The target, a VapC family toxin from Sphaerotilaceae, poses a problem of mixed chemistry. Its site spans helices and loops where leucines and alanines lie among arginines, glutamines and exposed backbone, so a binder has to cover greasy surface without stranding polar groups. Everything said here about structures and binding is computed, and none of it is measured.

Target sequence: MNVLTLDASAAAAWLLPDEASDAADLLYQQVLGQQTRLQAPGLWSWEVGNLLRMAARRGRLSDADCTQAIAQLGRAQVQLEGPPDEARMQTTLTLARQAVLTYYDASYLEQALRTGTGLATKDSALRQAALRAGVPCIPL

Starting antibody Fv: VH: EVQLVESGGGLIQPGGSLRLSCAASGLTDPYYIDSWVRQAPGKGLEWVSVIIGEDRTYYADSVKGRFTISRDNSKNTLYLQMNSLRAEDTAVYYCARRSLVDDSWGQGTLVTVSS VL: DIQMTQSPSSLSASVGDRVTITCQASQDIDTALNWYQQKPGKAPKLLIYDATSLETGVPSRFSGSGSGTDFTFTISSLQPEDIATYYCQQFFTFPYTFGQGTRLEIK

Structure prediction before any mutation:
Amino acid sequence: MNVLTLDASAAAAWLLPDEASDAADLLYQQVLGQQTRLQAPGLWSWEVGNLLRMAARRGRLSDADCTQAIAQLGRAQVQLEGPPDEARMQTTLTLARQAVLTYYDASYLEQALRTGTGLATKDSALRQAALRAGVPCIPL
Amino acid sequence: EVQLVESGGGLIQPGGSLRLSCAASGLTDPYYIDSWVRQAPGKGLEWVSVIIGEDRTYYADSVKGRFTISRDNSKNTLYLQMNSLRAEDTAVYYCARRSLVDDSWGQGTLVTVSS
Amino acid sequence: DIQMTQSPSSLSASVGDRVTITCQASQDIDTALNWYQQKPGKAPKLLIYDATSLETGVPSRFSGSGSGTDFTFTISSLQPEDIATYYCQQFFTFPYTFGQGTRLEIK
Repeated sequence: MNVLTLDASAAAAWLLPDEASDAADLLYQQVLGQQTRLQAPGLWSWEVGNLLRMAARRGRLSDADCTQAIAQLGRAQVQLEGPPDEARMQTTLTLARQAVLTYYDASYLEQALRTGTGLATKDSALRQAALRAGVPCIPL
Repeated sequence: EVQLVESGGGLIQPGGSLRLSCAASGLTDPYYIDSWVRQAPGKGLEWVSVIIGEDRTYYADSVKGRFTISRDNSKNTLYLQMNSLRAEDTAVYYCARRSLVDDSWGQGTLVTVSS
Repeated sequence: DIQMTQSPSSLSASVGDRVTITCQASQDIDTALNWYQQKPGKAPKLLIYDATSLETGVPSRFSGSGSGTDFTFTISSLQPEDIATYYCQQFFTFPYTFGQGTRLEIK
């Protein structure tokens, strides 16, 4: 069983037609086929919800599309972590400073590092930091 | 700054086994990766193995199935168990620790595999 | 595996010369490339990470450029202490791989 940490940008490749790719579709198929399991910090659900809301406001998705997108996310069964304790927050702040990332982006890197997973992201700054730290990044 | 010291190199016959150690000291960032890199005499650098987090490991094809990387965090020590050694494994073996802000290398330990 | 092809394999230059070493990856590695310096009898030392970023404490005469498959390492004004072998190394995917090395000598 392969386990990957997922950020919101990677999910966007499934949910937004203009961000689709063969690599993202393959990942989704691997998840549905139980070859790969996904995890994320709890903040991921908020980031994806905002992504859908902004896409709707900008005319990229209808309200019905957003409802279907939430169902599509549900099928991926992303395992969410609970909120961080003080020690994890300090570690995440340190990673954010060192990698020049937002705290939110650093939280994905922190989880991947701590749990020893690869990372699925389309964010170039996060990908570069992950690769420097020895976190494999899948193509999307 | 992290300091790394390798030990355990020596002369061994083909088919033998050897365990390398790499003792780490000094201040380390909370997350890092540990690697073994080797250099045959007069040749270039060859990546051998890496350990990430608690137990995620990767190996070069040339050593897969014969070498095992491990780490004992209570002793801050990295290991390379080398089995079924071959003449082409003769090299100086370096350990390296990498974090987002630091890249530290040991001075190497020589492994010679010959009859 | 990603093959890293480095050239030239060796070169000689005079103090003050501009030196250029190239590295080509067998597939797109974005900017996931390091440049290492190895002086005789010593362990490698990281000079450039992420293709273009200078490691702390490394003199500004060293630089890197490129992305994708084609990368360049430059010493703007060669100094006597720069005698070494230089390696590129990709960290885009495992197994990590090094170029063959470029041996640099001073005339």

Residues are numbered sequentially along each chain. Binder residues carry VH or VL, and all others belong to the target. Each round modifies the current lead, initially the starting design, and is compared with it.

## Round 1: VL 31

VL T31, in CDR-L1, hydrogen bonds to Q128. Would VL T31->G be a gain or a loss for binding?

Neither, by prediction, and the lead stays. Glycine only grazes Q128, which suggests that the threonine's bond contributes little.

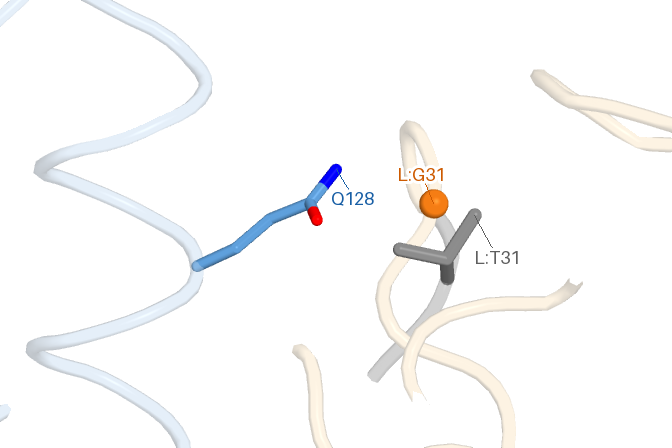
VL T31->G beside Q128, with the old side chain gray, the new one orange and target residues blue. Only one of the repeated predictions is pictured each time, with dashes for its possible hydrogen bonds; the text follows the consensus of the predictions, so the two can differ.

## Round 2: VL 96

VL Y96, in CDR-L3, lightly brushes L131 and G134. How does VL Y96->R alter recognition of the target?

Predicted recognition worsens, and tyrosine stays. The variant has no reliable pose. A flexible cation may be a poor substitute for a ring that could help hold the binder's loops in place.

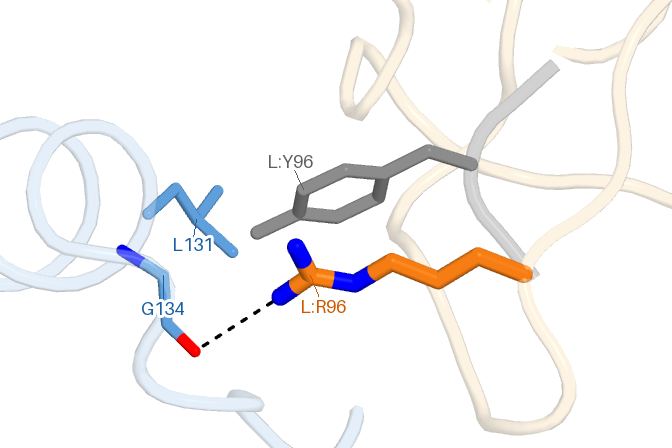
VL Y96->R near L131 and G134.

## Round 3: VL 96

Will VL Y96->H, at the same glancing contact with L131 and G134, let the binder engage more strongly?

No, it is predicted to engage less strongly and is dropped. Again the pose is uncertain. A smaller, more polar ring apparently cannot stand in for tyrosine.

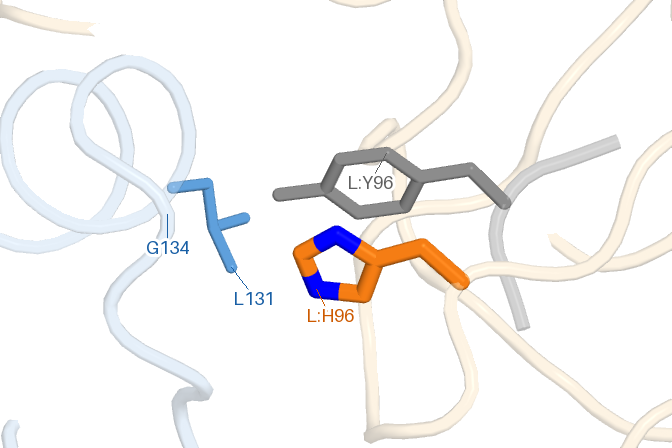
VL Y96->H near L131 and G134.

## Round 4: VH 33

VH I33, in CDR-H1, rests against G134. Does VH I33->D outperform the current lead at binding?

No, it is computed to underperform by far and is discarded. No dependable pose emerges. Glycine offers no side chain to pair with a carboxylate, so burying one here probably costs hydration for little return.

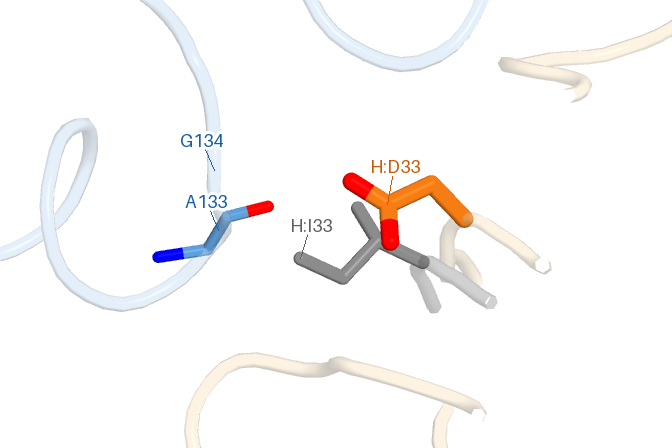
VH I33->D with A133 and G134.

## Round 5: VH 52

VH I52, in CDR-H2, also lies against G134. Would VH I52->A be a gain or a loss?

A predicted gain, making this the current lead. Alanine sits against G116, while VH R56 moves its hydrogen bond from the backbone of G116 to that of T115 and reaches V3. VL D50 gives up its salt bridge with R132. The smaller side chain may let CDR-H2 settle more comfortably against the target's loop.

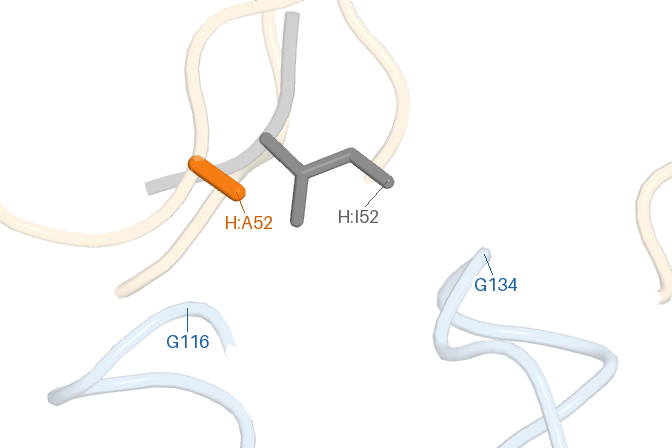
VH I52->A with G116 and G134.

## Round 6: VH 100

VH L100, in CDR-H3, nestles among L95, A99, A129, R132 and A133, and its backbone hydrogen bonds to R132. What does VH L100->E do to recognition?

Modelled recognition worsens sharply, so leucine remains. The variant cannot be placed with confidence. Despite the nearby arginine, this pocket is mostly nonpolar and probably penalises a buried charge.

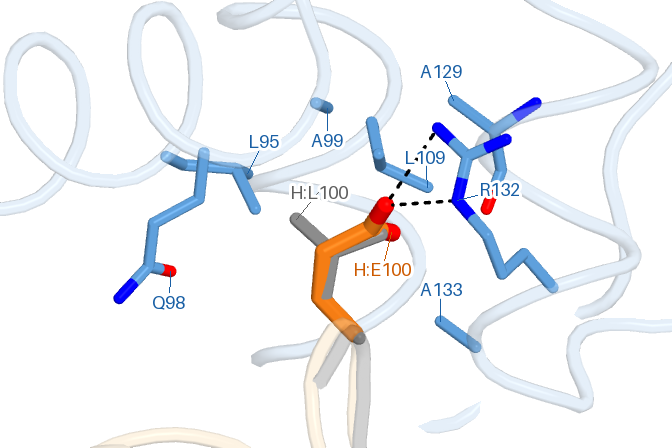
VH L100->E among L95, Q98, A99, A129, R132 and A133.

## Round 7: VH 29, 99 and 101

VH D29, in CDR-H1, hydrogen bonds to Q98. In CDR-H3, VH S99 skims R132 and A133, and VH V101 leans on Q98. Will VH D29->A + VH S99->T + VH V101->L strengthen engagement?

Yes, stronger engagement is predicted, and all three enter the lead. Alanine only brushes Q98, while threonine and leucine keep their predecessors' contacts. VH P30 now meets T94 and L95, and VH E54 forms a backbone-to-backbone hydrogen bond with R114. Closer seating on the helix may explain the gain, but this round cannot credit any one substitution.

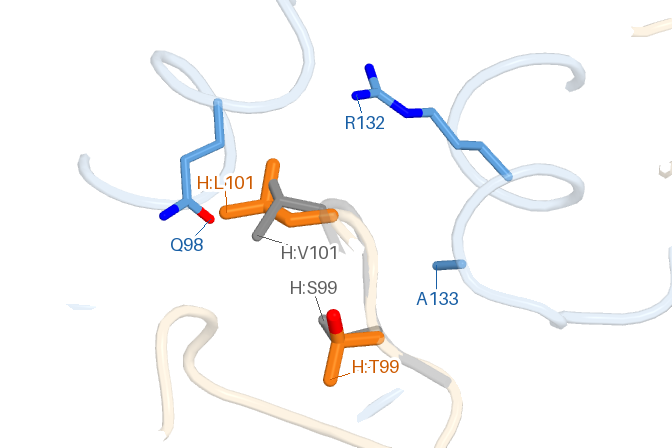
VH V101->L + VH S99->T with Q98, R132 and A133.

## Round 8: VH 53

VH G53, in CDR-H2, just reaches L113, R114, T115 and G116. Does VH G53->L bind better than the current lead?

No, it falls far behind in the prediction and is set aside. No trustworthy pose results. Leucine probably lacks room so near the target, or the loop may need a backbone shape that favors glycine.

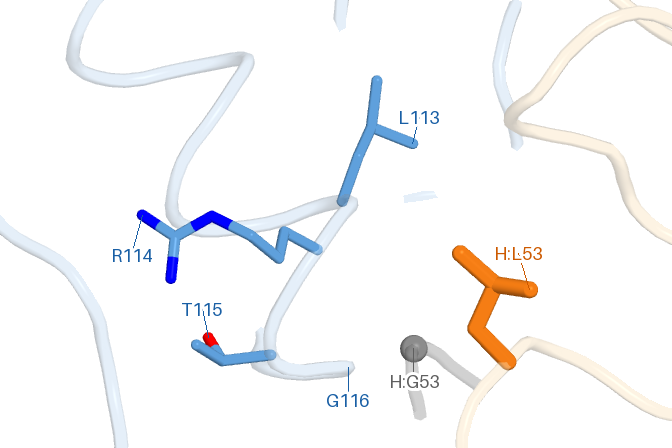
VH G53->L beside L113, R114, T115 and G116.

## Round 9: VH 30 and 54, VL 96

VH P30 covers T91, T94 and L95, VH E54 bonds to R114 through the backbone, and VL Y96 grazes G134 and P136. Would VH P30->K + VH E54->R + VL Y96->W be a gain or a loss?

A large predicted loss, and none is kept. Lysine touches and hydrogen bonds to T91 but leaves T94 and L95, arginine finds no lasting contact, and tryptophan lies on G134. VL T31 and VL D50 lose their hydrogen bond and salt bridge, respectively, with R127. Added positive charge may suit this arginine-rich site poorly, though the causes cannot be separated.

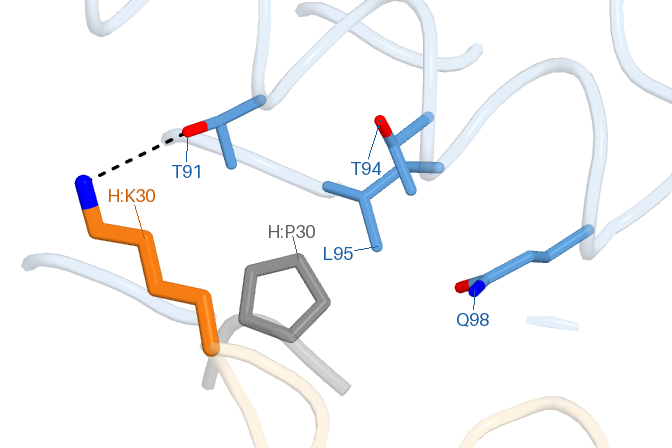
VH P30->K with T91, T94, L95 and Q98.

## Round 10: VH 98, 99 and 101

VH R98 hydrogen bonds to the backbone of R132, VH T99 skims R132 and A133, and VH L101 rests on Q98. How does VH R98->A + VH T99->M + VH L101->Y change recognition?

Computed recognition becomes far worse, and the lead stands. The pose is unreliable. Removing a hydrogen bond donor and enlarging its neighbours could each disturb CDR-H3.

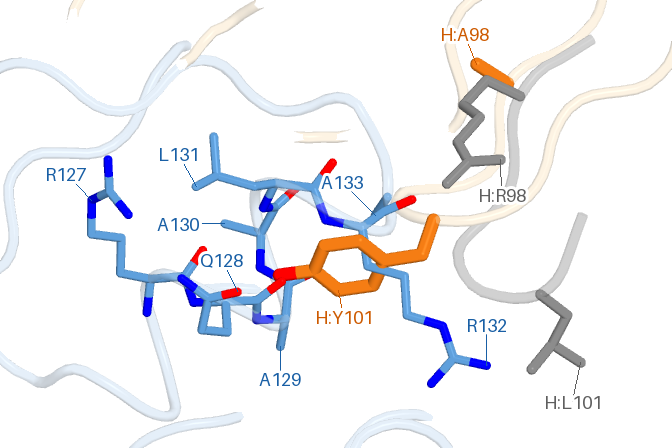
VH L101->Y + VH R98->A, laid onto the earlier design's pose, with target residues R127 through A133.

## Round 11: VL 32

VL A32, in CDR-L1, makes no persistent contact with the target. Will VL A32->G make engagement stronger?

No, it is expected to be about as strong, and alanine stays. Glycine makes no steady contact either, so the methyl group seems to matter little.

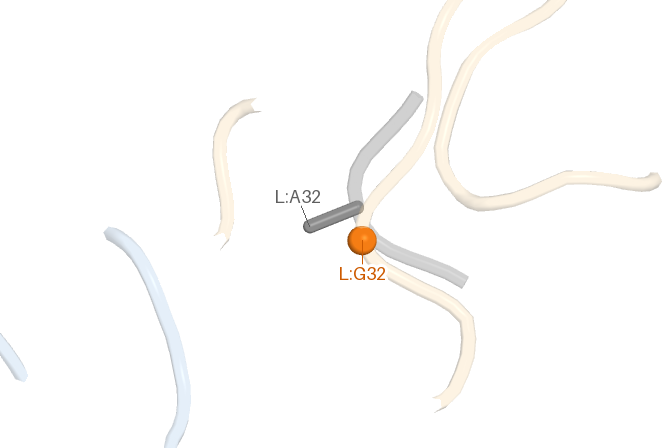
VL A32->G, with no target residue close enough to draw.

## Round 12: VH 58

VH Y58, in CDR-H2, has only a glancing contact with G116. Does VH Y58->H outperform the current lead?

Yes, it is predicted to outperform, and it becomes the lead. Histidine has no steady target contact. Elsewhere, VL Y49 and VL S53 gain hydrogen bonds to Q128 and VL F91 reaches P136, while VH E54 loses its bond with R114. The benefit appears indirect, perhaps a small change in seating.

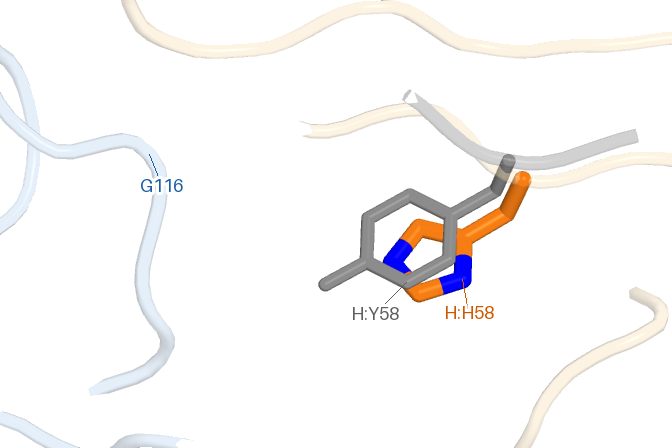
VH Y58->H near G116.

## Round 13: VL 96

In this lead, VL Y96 only brushes P136. Would VL Y96->R be a gain or a loss here?

A predicted loss, so tyrosine is retained. Arginine hydrogen bonds to the backbone of G134, but VL D30 leaves P139 and VL Y49 loses its bond to Q128. Every replacement tried here, alone or in combination, fares worse, suggesting that tyrosine has a structural role beyond its slight contact.

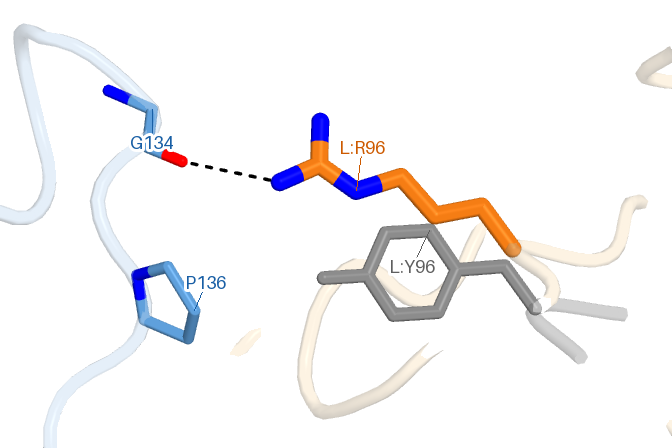
VL Y96->R with G134 and P136.

## Round 14: VH 30 and 98, VL 49

VH P30 covers T91, T94 and L95, and VH R98 bonds to the backbone of R132. Framework residue VL Y49 hydrogen bonds to Q128 and lies against L131 and R132. How does VH P30->G + VH R98->G + VL Y49->I affect recognition?

Predicted recognition worsens greatly, and the variant is dropped. The binder shifts: VH G30 merely grazes T94 and Q98, and the other new residues hold no steady contact. VH Y31 leaves T91 and L95, and VH T28 loses its backbone bond to Q98. New contacts, including a salt bridge from VL D50 to R132, apparently cannot compensate, though no single substitution can be blamed.

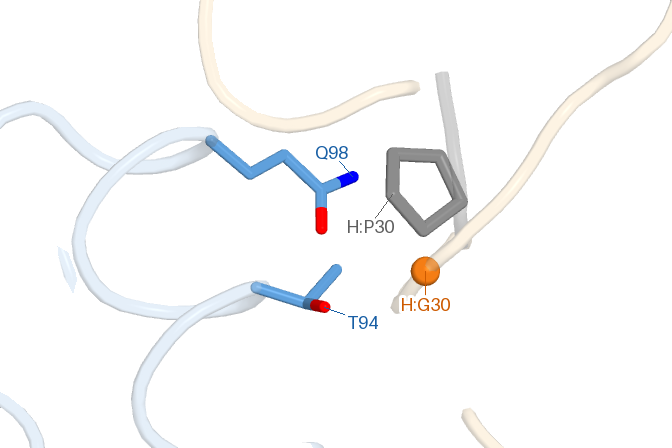
VH P30->G with T94 and Q98, the old binder laid onto the new pose.

## Round 15: VH 29

VH A29 lightly touches Q98. Will VH A29->D, restoring the starting residue, let the binder engage more strongly?

No, modelled engagement is weaker, and alanine stays. Aspartate only grazes Q98, VH T28 loses its backbone bond there, and VH P30 leaves T94 and L95. This isolates one substitution from round 7 and suggests that alanine helps its neighbours settle onto the helix.

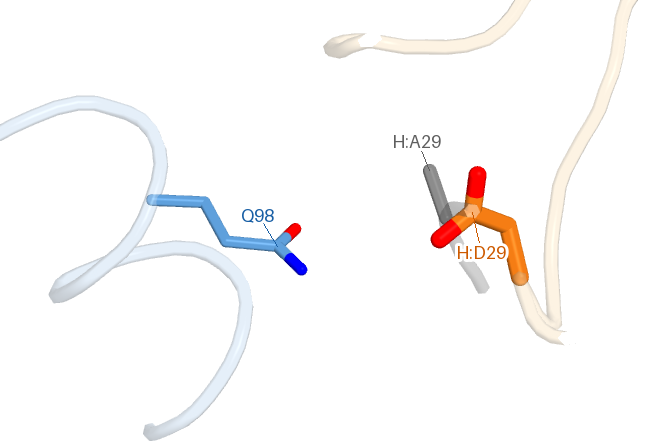
VH A29->D beside Q98.

## Round 16: VL 95

VL P95, in CDR-L3, has no lasting target contact. Does VL P95->T outperform the current lead?

No, they are predicted to perform alike, and proline stays. Threonine also stays clear of the target. CDR-H3 gains contacts with R132 and A133, although VH R98 nears the like charge of R132, while VL loses contacts with Q128, L131 and P139. These changes may roughly cancel.

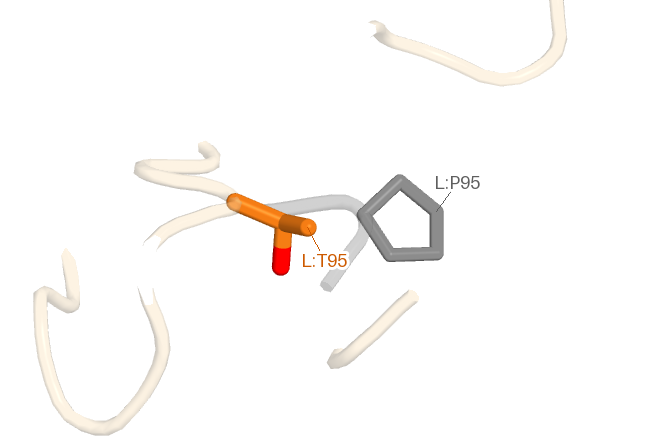
VL P95->T, with no target residue near enough to draw.

## What the target asks of a binder

The best design is the lead from round 12, carrying VH D29->A + VH I52->A + VH Y58->H + VH S99->T + VH V101->L. Its modelled interface is confident, and it is predicted to bind far better than the start.

Final sequence: VH: EVQLVESGGGLIQPGGSLRLSCAASGLTAPYYIDSWVRQAPGKGLEWVSVIAGEDRTHYADSVKGRFTISRDNSKNTLYLQMNSLRAEDTAVYYCARRTLLDDSWGQGTLVTVSS VL: DIQMTQSPSSLSASVGDRVTITCQASQDIDTALNWYQQKPGKAPKLLIYDATSLETGVPSRFSGSGSGTDFTFTISSLQPEDIATYYCQQFFTFPYTFGQGTRLEIK

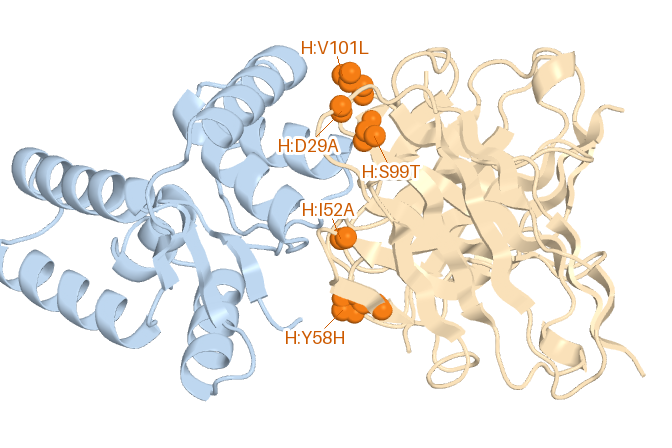
The final complex, with the target pale blue, the binder pale orange and side chains that differ from the start as orange spheres.

The predictions favor nonpolar side chains at the centre: leucine at VH 100 among A99, A129 and A133, and isoleucine at VH 33 over G134 and V135. VH P30 and VH Y31 cover the helix around T91 and L95, with the tyrosine also hydrogen bonding to E110. Small residues are favored at VH 29, 52 and 53, apparently allowing a close approach, and histidine is preferred to tyrosine at VH 58.

Polar contacts complete the modelled interface. VH R56 and VH R98 bond to target backbone, VL D30 and VL D50 pair with R127, and VL Y49 and VL S53 bond to Q128. VL F91 and VL F92 supply rings for L131, P136 and P139. The support for VH P30, VH R98 and VL Y49 comes only from contacts and combined substitutions.

The predictions argue against acids at VH 29, 33 and 100, bulk at VH 53, and replacing VL Y96. They also caution that a new hydrogen bond is no guarantee of a gain if contacts elsewhere are lost.